# Editing an antibody Fv against BtrV

The target was the bacterial putative anti-sigma factor antagonist BtrV: MTEGLKLTVDRRSGLAVLYTDGYINNQGGEEIARAAYELIDQGYTRLLLNLHGTKIINSIGISILIEIIERMLQIDGRLGFCALTPTIEKTFHIMGLAQYAGIFPDETAAIAALAPGP

The starting Fv, with its heavy chain (HC) and light chain (LC) each numbered sequentially, was: VH: EVQLVQSGAEVKKPGESLKISCKGSGYSFTLFSIGWVRQMPGKGLEWMGIISPSDSETRYSPSFQGQVTISADKSITTAYLQWSSLKASDTAMYYCARILNLPIPIPDGLWGQGTLVTVSS VL: DIVMTQTPLSSPVTLGQPASISCRSSQSILEVFDFKLLSWLQQRPGQPPRLLIYEISERFSGVPDRFSGSGAGTDFTLKISRVEAEDVGVYYCMQASQAPVTFGGGTKVEIK

A model of the two together, with the target as the first chain:
Amino acid sequence: MTEGLKLTVDRRSGLAVLYTDGYINNQGGEEIARAAYELIDQGYTRLLLNLHGTKIINSIGISILIEIIERMLQIDGRLGFCALTPTIEKTFHIMGLAQYAGIFPDETAAIAALAPGP
Amino acid sequence: EVQLVQSGAEVKKPGESLKISCKGSGYSFTLFSIGWVRQMPGKGLEWMGIISPSDSETRYSPSFQGQVTISADKSITTAYLQWSSLKASDTAMYYCARILNLPIPIPDGLWGQGTLVTVSS
Amino acid sequence: DIVMTQTPLSSPVTLGQPASISCRSSQSILEVFDFKLLSWLQQRPGQPPRLLIYEISERFSGVPDRFSGSGAGTDFTLKISRVEAEDVGVYYCMQASQAPVTFGGGTKVEIK
Repeated sequence: MTEGLKLTVDRRSGLAVLYTDGYINNQGGEEIARAAYELIDQGYTRLLLNLHGTKIINSIGISILIEIIERMLQIDGRLGFCALTPTIEKTFHIMGLAQYAGIFPDETAAIAALAPGP
Repeated sequence: EVQLVQSGAEVKKPGESLKISCKGSGYSFTLFSIGWVRQMPGKGLEWMGIISPSDSETRYSPSFQGQVTISADKSITTAYLQWSSLKASDTAMYYCARILNLPIPIPDGLWGQGTLVTVSS
Repeated sequence: DIVMTQTPLSSPVTLGQPASISCRSSQSILEVFDFKLLSWLQQRPGQPPRLLIYEISERFSGVPDRFSGSGAGTDFTLKISRVEAEDVGVYYCMQASQAPVTFGGGTKVEIK
């Protein structure tokens, strides 16, 4: 029995927030990617992944997140992460993801940094 | 669709040069590495080395260091495996694979179809 | 280099019966950056390798649930609960815990 990832999307002016709840493995990563690419197709260039409900991410899950990061870079968009467990945050830093995506302590900080404008 | 497409089969003589290719499409080429794997006729798989297309950094398995050149051209999303002087012992199937993250070379399930290289007099 | 030793070399199996493939490493396969760097590949006749199981026990997308992986330390196992005709091929274990990446010698699964 496989527990699937739950994904909730909050669309805001110029920014979309994706809330994950569950394991970011191959299947979970594919669900996140599908939602992110749909948002990109809808014109969003600012995305925030809030991992508040995610305790574990595996190697294929990370590979898929990297694909999303690159897609955002190709459209001159911005991608951020927040609500990471200490383990996941350490992993993201070791793998160099902070060079390509924002890693924020909480959602408020992430939104302030990612939102369009002043 | 996300894929790695390799160049076609090659029949060569000892001493000739050769450059085979692996083109990535449908994904962001520069955020992943490409690894090369050799399979000699009737034998198992052998890791040859890896390249990061973003900065062209390469790492070779010790037994292949100095034997082949791995390169990439990120403008056409293509990685290469190259010999300056082929030997009969280079006869093998060569596969490319997409690799997660440079610090640890983890194949993520995307493989090319293979390029058969035959070297004979 | 970490040497990966597979047994058996050949596994003829009656359709619908289980198969079990063993892989032993010369050194413990340790987590690297919280990843368990042991995978299983399937190579059907005339085809490229295909990722089957990653991180010891995780099935890759599209892999049937009759395939399962297990193990720790130096001892790892791939099981096929009921072998089907499409499962014919060679299975390789692969480690990436320590450079260079190394493969087991392969186990040929065939229908008898």

Every structure and every effect on binding described here is a computed estimate, and none was measured.

1. As long as HC P107F was included, the binder was predicted to outbind the starting design. With proline at this position in CDR-H3, the Fv could not be placed reliably on the target. With phenylalanine it took up a defined position, although the new ring only grazed target I60. So light a contact hardly explains the gain. Proline restricts the backbone, and removing it may have let the loop adopt a more suitable shape. This variant became the working design.

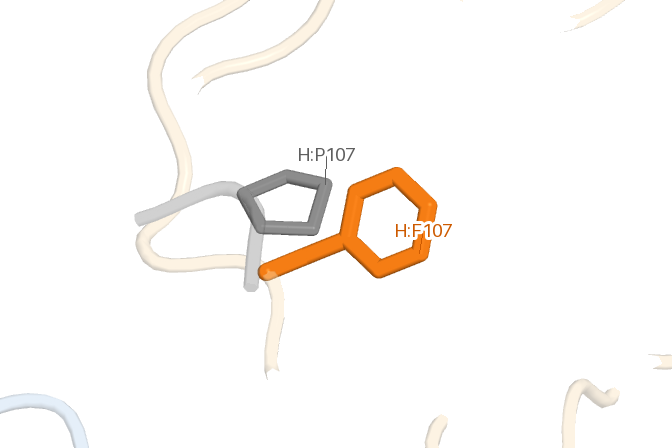
HC P107F, with no target residue near enough to draw; close-ups show the old side chain in gray, the new one in orange and any target residues in blue. Only one of the repeated predictions is pictured each time, with dashes for its possible hydrogen bonds; the text counts only contacts that most of the models share.

2. Computationally, the binder carrying HC D108P bound far less well than the working design. The CDR-H3 aspartate had rested against target S63 and formed a hydrogen bond with it. With proline, the complex no longer had a dependable arrangement. A proline side chain cannot accept a hydrogen bond from serine, and its ring may also have bent the loop out of position. The aspartate was kept.

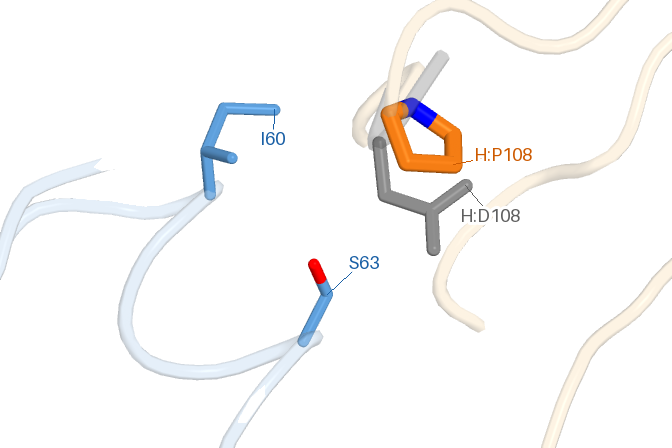
HC D108P, shown with target I60 and S63.

3. For HC N101W, predicted binding to the target was steady. The asparagine, in CDR-H3, had only brushed target I94 and M95, whereas tryptophan packed against both. A large aromatic ring is a reasonable chemical match for these hydrophobic helix residues, yet the added contact brought no evident advantage. The edit was not carried forward.

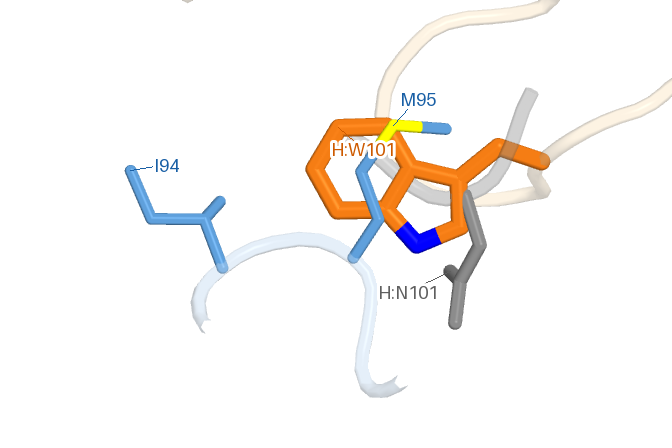
HC N101W beside target I94 and M95.

4. HC N101R gave a binder expected to be on par with the working design. In place of the asparagine's faint contacts with target I94 and M95, arginine made equally faint ones with target M95, G96, Q99 and Y100. Since a small polar, a large aromatic and a long charged side chain all fared alike, this position probably contributed little. The asparagine stayed.

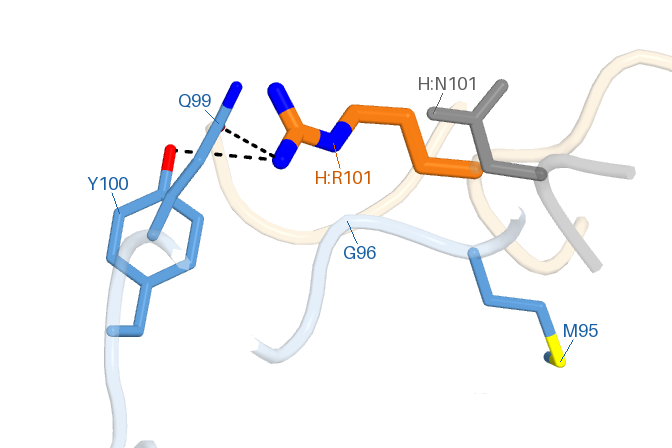
HC N101R with target M95, G96, Q99 and Y100.

5. With HC I106P, the modelled association with the target seemed to deteriorate. The isoleucine had made only glancing contact with target S59, but the proline variant could not be positioned with any certainty. Losing so small a contact seems an insufficient cause. More plausibly, the isoleucine helped to shape CDR-H3 in a way that proline could not. The edit was dropped.

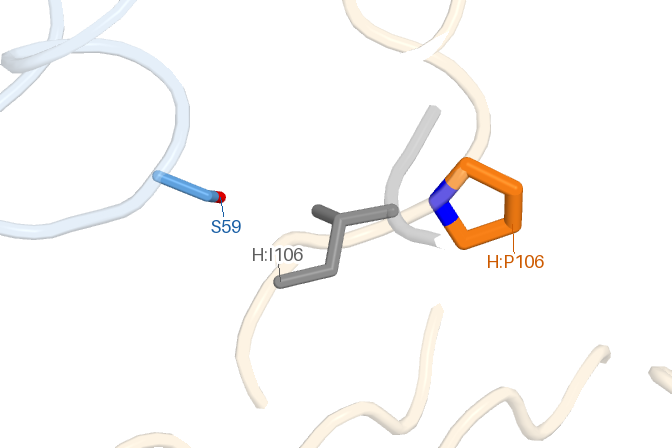
HC I106P near target S59, with the variant superimposed on the earlier design's pose.

6. Against the target, the LC F60L variant was predicted to perform on par with the working design. Phenylalanine at this CDR-L2 position had lain against target I60, and leucine did the same. Either nonpolar side chain can cover an isoleucine, so the aromatic ring appeared dispensable. The working design retained its phenylalanine.

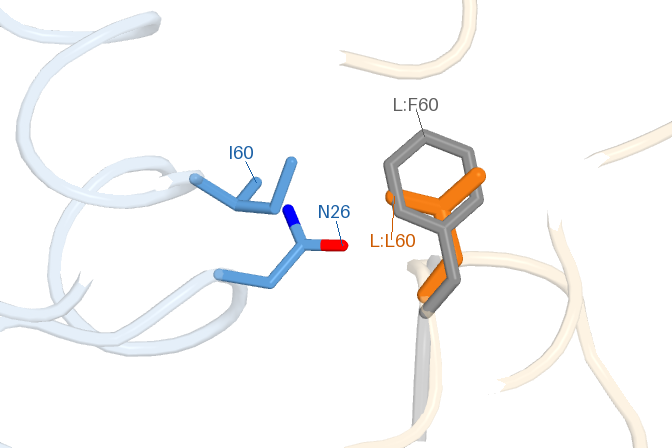
LC F60L, shown with target N26 and I60.

7. With LC K36T included, the binder was expected to outbind the working design. Neither lysine nor threonine at this CDR-L1 position touched the target consistently. Elsewhere, the backbone of HC L31 gained a hydrogen bond to target E70, while LC F60 lost its packing against target I60. Changes in both chains suggest that the Fv settled a little differently on the target, making the benefit indirect. The edit joined the working design.

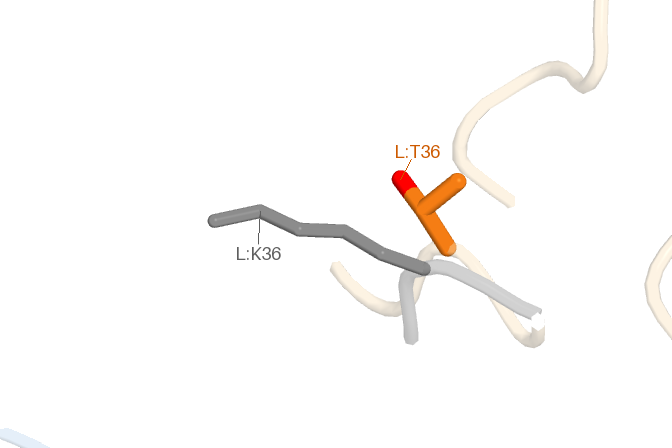
LC K36T, with the old binder superimposed on the new pose and no target residue near enough to draw.

8. In the computation, the binder carrying LC E55I compared very unfavorably with the working design. The CDR-L2 glutamate had packed against target S59 and hydrogen-bonded to both its backbone and its side chain. The isoleucine variant found no reliable placement. A carboxylate can accept bonds from a backbone NH and a hydroxyl at once, and a hydrocarbon can do neither, so the edit probably removed a polar anchor. The glutamate was kept.

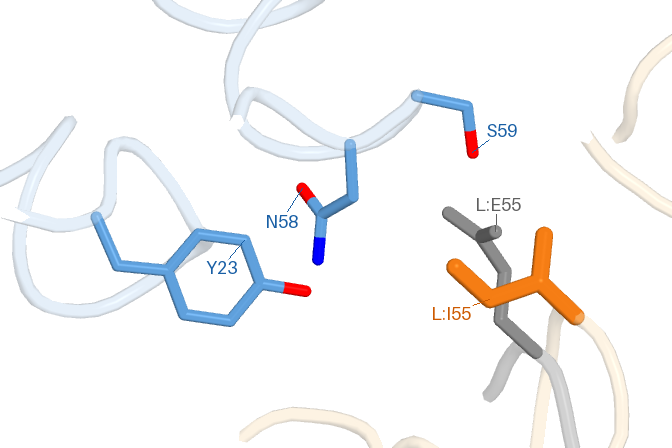
LC E55I with target Y23, N58 and S59.

9. For LC L30V together with LC F33V, predicted binding was higher. Both positions lie in CDR-L1. LC residue 30 had no lasting target contact before or after. LC F33 had packed against target I94, and the smaller valine reached both target I94 and M95, perhaps because it could sit closer to that hydrophobic patch. A backbone hydrogen bond from HC S28 to target E70 was lost. Neither edit was tried alone, so the gain belongs to the pair, and both were carried forward.

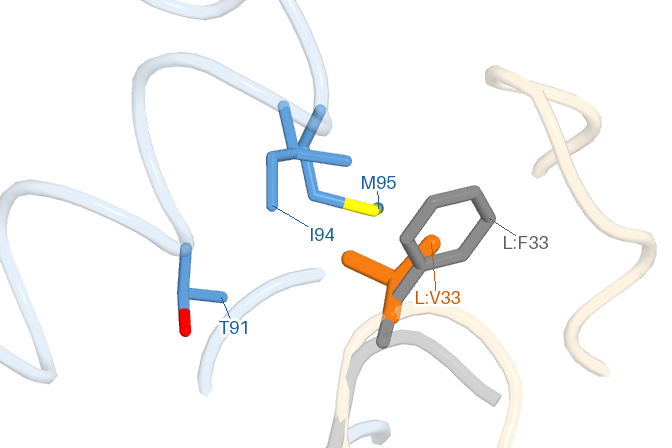
LC F33V beside target T91, I94 and M95.

10. LC F35L gave what was predicted to be a far poorer binder than the working design. This CDR-L1 phenylalanine had spread across target N58, S59, I62 and T91, whereas leucine retained only target S59. The broad, flat ring apparently bridged two stretches of the target that leucine could not span. The same substitution had been harmless at LC F60, which shows how much a seemingly conservative edit depends on its surroundings. The edit was discarded.

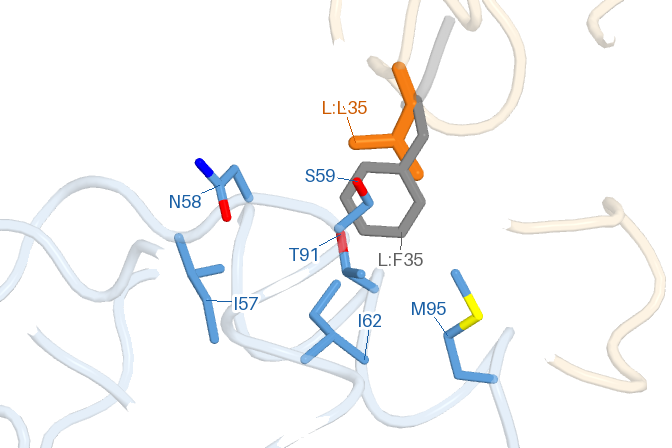
LC F35L among target I57, N58, S59, I62, T91 and M95.

11. With HC D108K and LC L37F, the computed association seemed to weaken. By this stage HC D108 only skimmed target I60 and S63. Lysine packed against target S63, hydrogen-bonded to it and formed a salt bridge with target E67. In CDR-L1, phenylalanine turned the light touch of LC L37 on target S59 into packing. HC S28 also gained a hydrogen bond to target E70, and LC V33 reached target T91. However, HC T30 and HC L31 lost their backbone hydrogen bonds to target E70, and HC L31 left target Y100. Those CDR-H1 losses may have outweighed the gains, though neither edit can be blamed individually. Both were dropped.

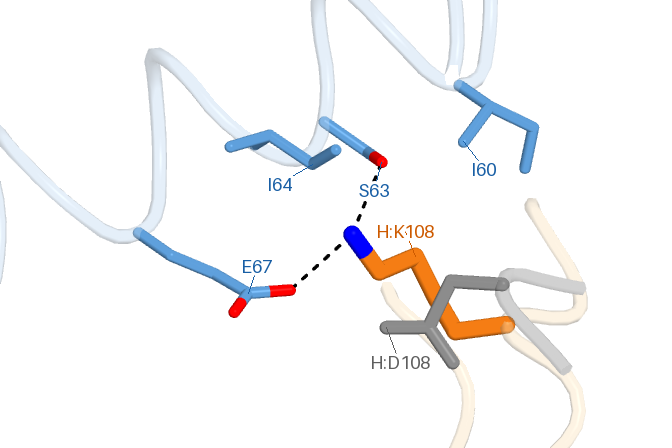
HC D108K with target I60, S63, I64 and E67.

12. Against the target, the HC I106L variant performed worse in the prediction than the working design. Isoleucine now packed against target S59, and so did leucine. The variant even added a hydrogen bond from HC S28 to target E70 and packing of LC V33 against target T91, so the contacts do not explain the decline. As proline had also fared worse here, the loop may depend on isoleucine's β-branched shape. The isoleucine stayed.

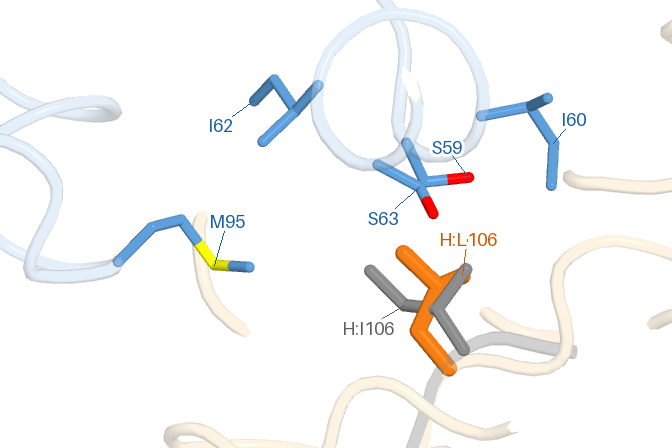
HC I106L, shown with target S59, I60, I62, S63 and M95.

13. Provided it carried HC P53L, the binder was predicted to outbind the working design. This CDR-H2 position made no persistent target contact as either residue. New contacts arose elsewhere: HC Y27 packed against target R71, the backbone of HC S28 hydrogen-bonded to target Q74, and HC L100 packed against target I62. Replacing the rigid proline may have let the neighboring loops settle more closely along the target helix bearing these residues. The edit entered the working design.

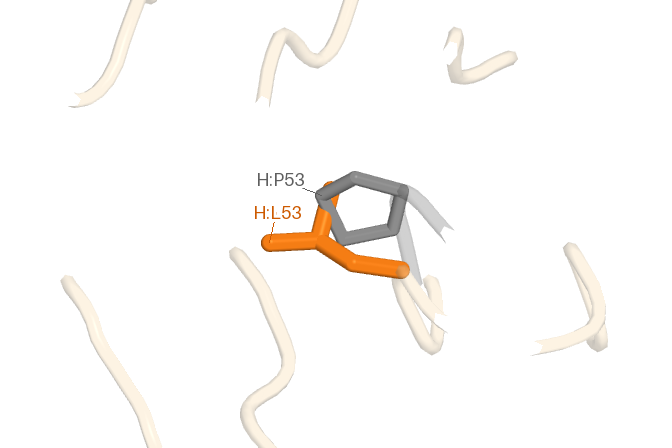
HC P53L, with no target residue close enough to be shown.

14. Computationally, the binder carrying HC I99L bound less favorably than the working design. Neither side chain, near the base of CDR-H3, was in regular contact with the target. Its neighbor HC L100, however, traded its packing on target I62 for target M95. Moving the side chain's branch point may have nudged the loop and drawn HC L100 away from a better seat. The edit was not kept.

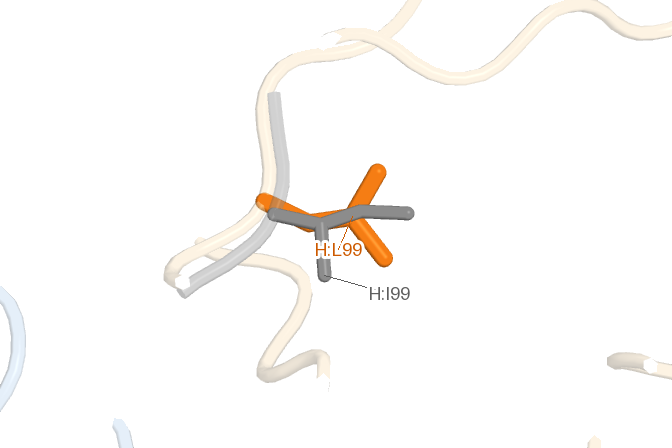
HC I99L, with no target residue within drawing distance.

15. For LC Y54K, predicted binding was much lower. This framework tyrosine had packed against target N26, N58 and I60, and had hydrogen-bonded to target N58 and to the backbone of target N26. Lysine preserved only the contact with target I60. LC E55 gained packing against target N58, but across the interface HC Y27 left target R71, and the backbone bonds from HC S28 to target Q74 and from HC T30 to target E70 disappeared. A flexible, charged chain presumably could not replace a rigid ring with a polar tip, and the whole Fv may have shifted. The tyrosine was retained.

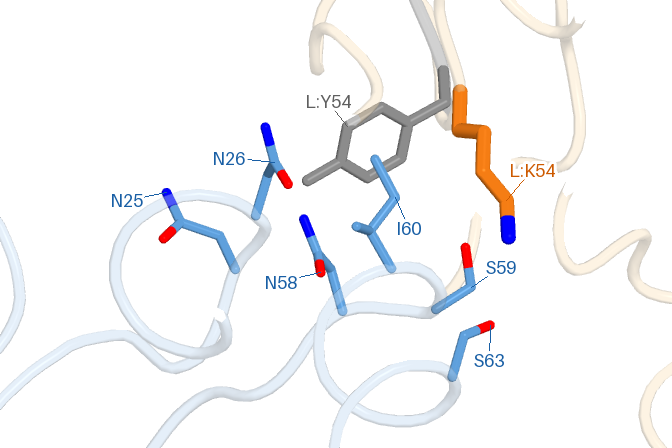
LC Y54K among target N25, N26, N58, S59, I60 and S63.

16. HC E57D left a binder expected to match the working design. The edit shortened a CDR-H2 side chain while preserving its negative charge, and neither version engaged the target steadily. A mild change away from the contact surface probably had little to disturb. It was not carried forward.

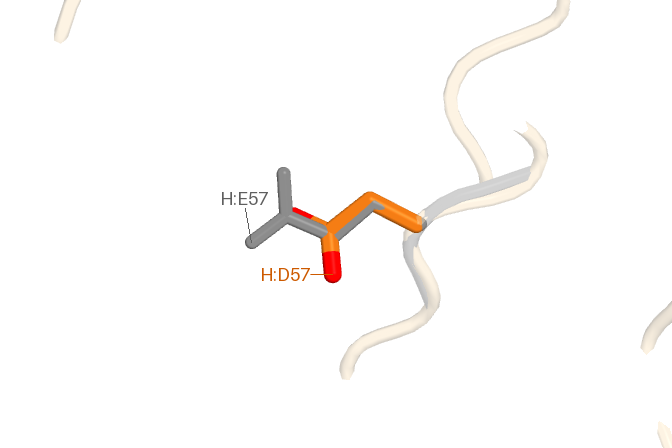
HC E57D, with no target residue near enough to appear.

17. With LC E58W, the predicted association seemed to deteriorate. The CDR-L2 glutamate had packed against target Y23 and hydrogen-bonded to it. Tryptophan covered target Y23, N25 and N58 but made no such bond. Farther away, HC S28 gained packing on target E70 and HC P103 on target M95, while HC L100 left target I62. The hydrogen bonds from the HC S28 backbone to target Q74 and from HC D108 to target S63 were also lost. Extra bulk against these polar loops was apparently a poor exchange for specific hydrogen bonds. The edit was dropped.

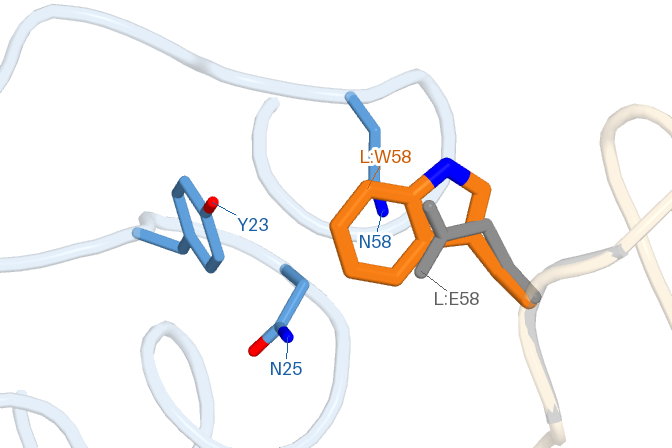
LC E58W beside target Y23, N25 and N58.

The best design overall was the one reached in trial 13, carrying HC P53L, HC P107F, LC L30V, LC F33V and LC K36T. It was predicted to bind far better than the start, and its interface was modelled with confidence.

Its sequence was: VH: EVQLVQSGAEVKKPGESLKISCKGSGYSFTLFSIGWVRQMPGKGLEWMGIISLSDSETRYSPSFQGQVTISADKSITTAYLQWSSLKASDTAMYYCARILNLPIPIFDGLWGQGTLVTVSS VL: DIVMTQTPLSSPVTLGQPASISCRSSQSIVEVVDFTLLSWLQQRPGQPPRLLIYEISERFSGVPDRFSGSGAGTDFTLKISRVEAEDVGVYYCMQASQAPVTFGGGTKVEIK

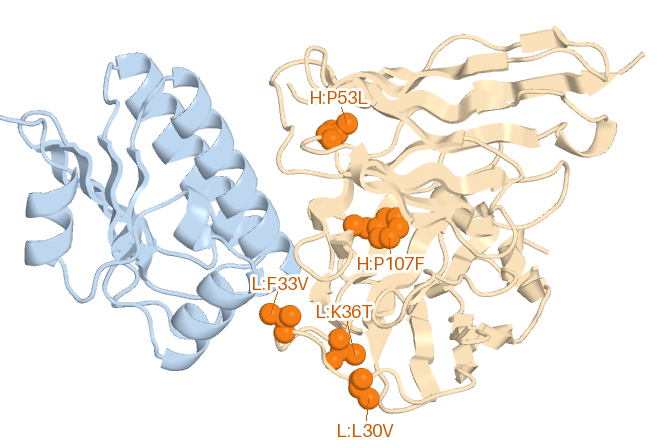
The whole final complex, with the target in pale blue, the binder in pale orange and the side chains that differ from the start as orange spheres.

The predictions favored a binder that gripped the region around target N58 and S59 with three light-chain residues: a broad aromatic ring at LC F35, a ring able to hydrogen-bond at LC Y54, and a carboxylate at LC E55. The replacement tried at each was very costly. Beside them, LC E58 did better as a hydrogen-bonding partner for target Y23 than as a bulky aromatic, while LC F60 rested on target N26 and LC S61 bonded to target N26 and E30.

In the favored design, the heavy chain followed the target helix from S59 to Q74. Isoleucine was preferred at HC 106, against target S59, and HC D108 bonded to target S63. The hydrophobic HC L31, HC F32 and HC L100 gathered around target I66, HC R98 formed a salt bridge with target E67, and the CDR-H1 backbone bonded to target E70 and Q74, although these latter positions were never edited directly. At target I94 and M95, aliphatic contacts from LC V33 and HC L102 appeared sufficient, and a larger residue at HC 101 had added nothing.

The predictions also rewarded edits with little or no target contact, such as HC P107F, HC P53L and LC K36T, probably through loop shape. They disfavored proline at HC 106 to 108, leucine in place of isoleucine at HC 99 or HC 106, and edits that added contacts at the expense of established hydrogen bonds.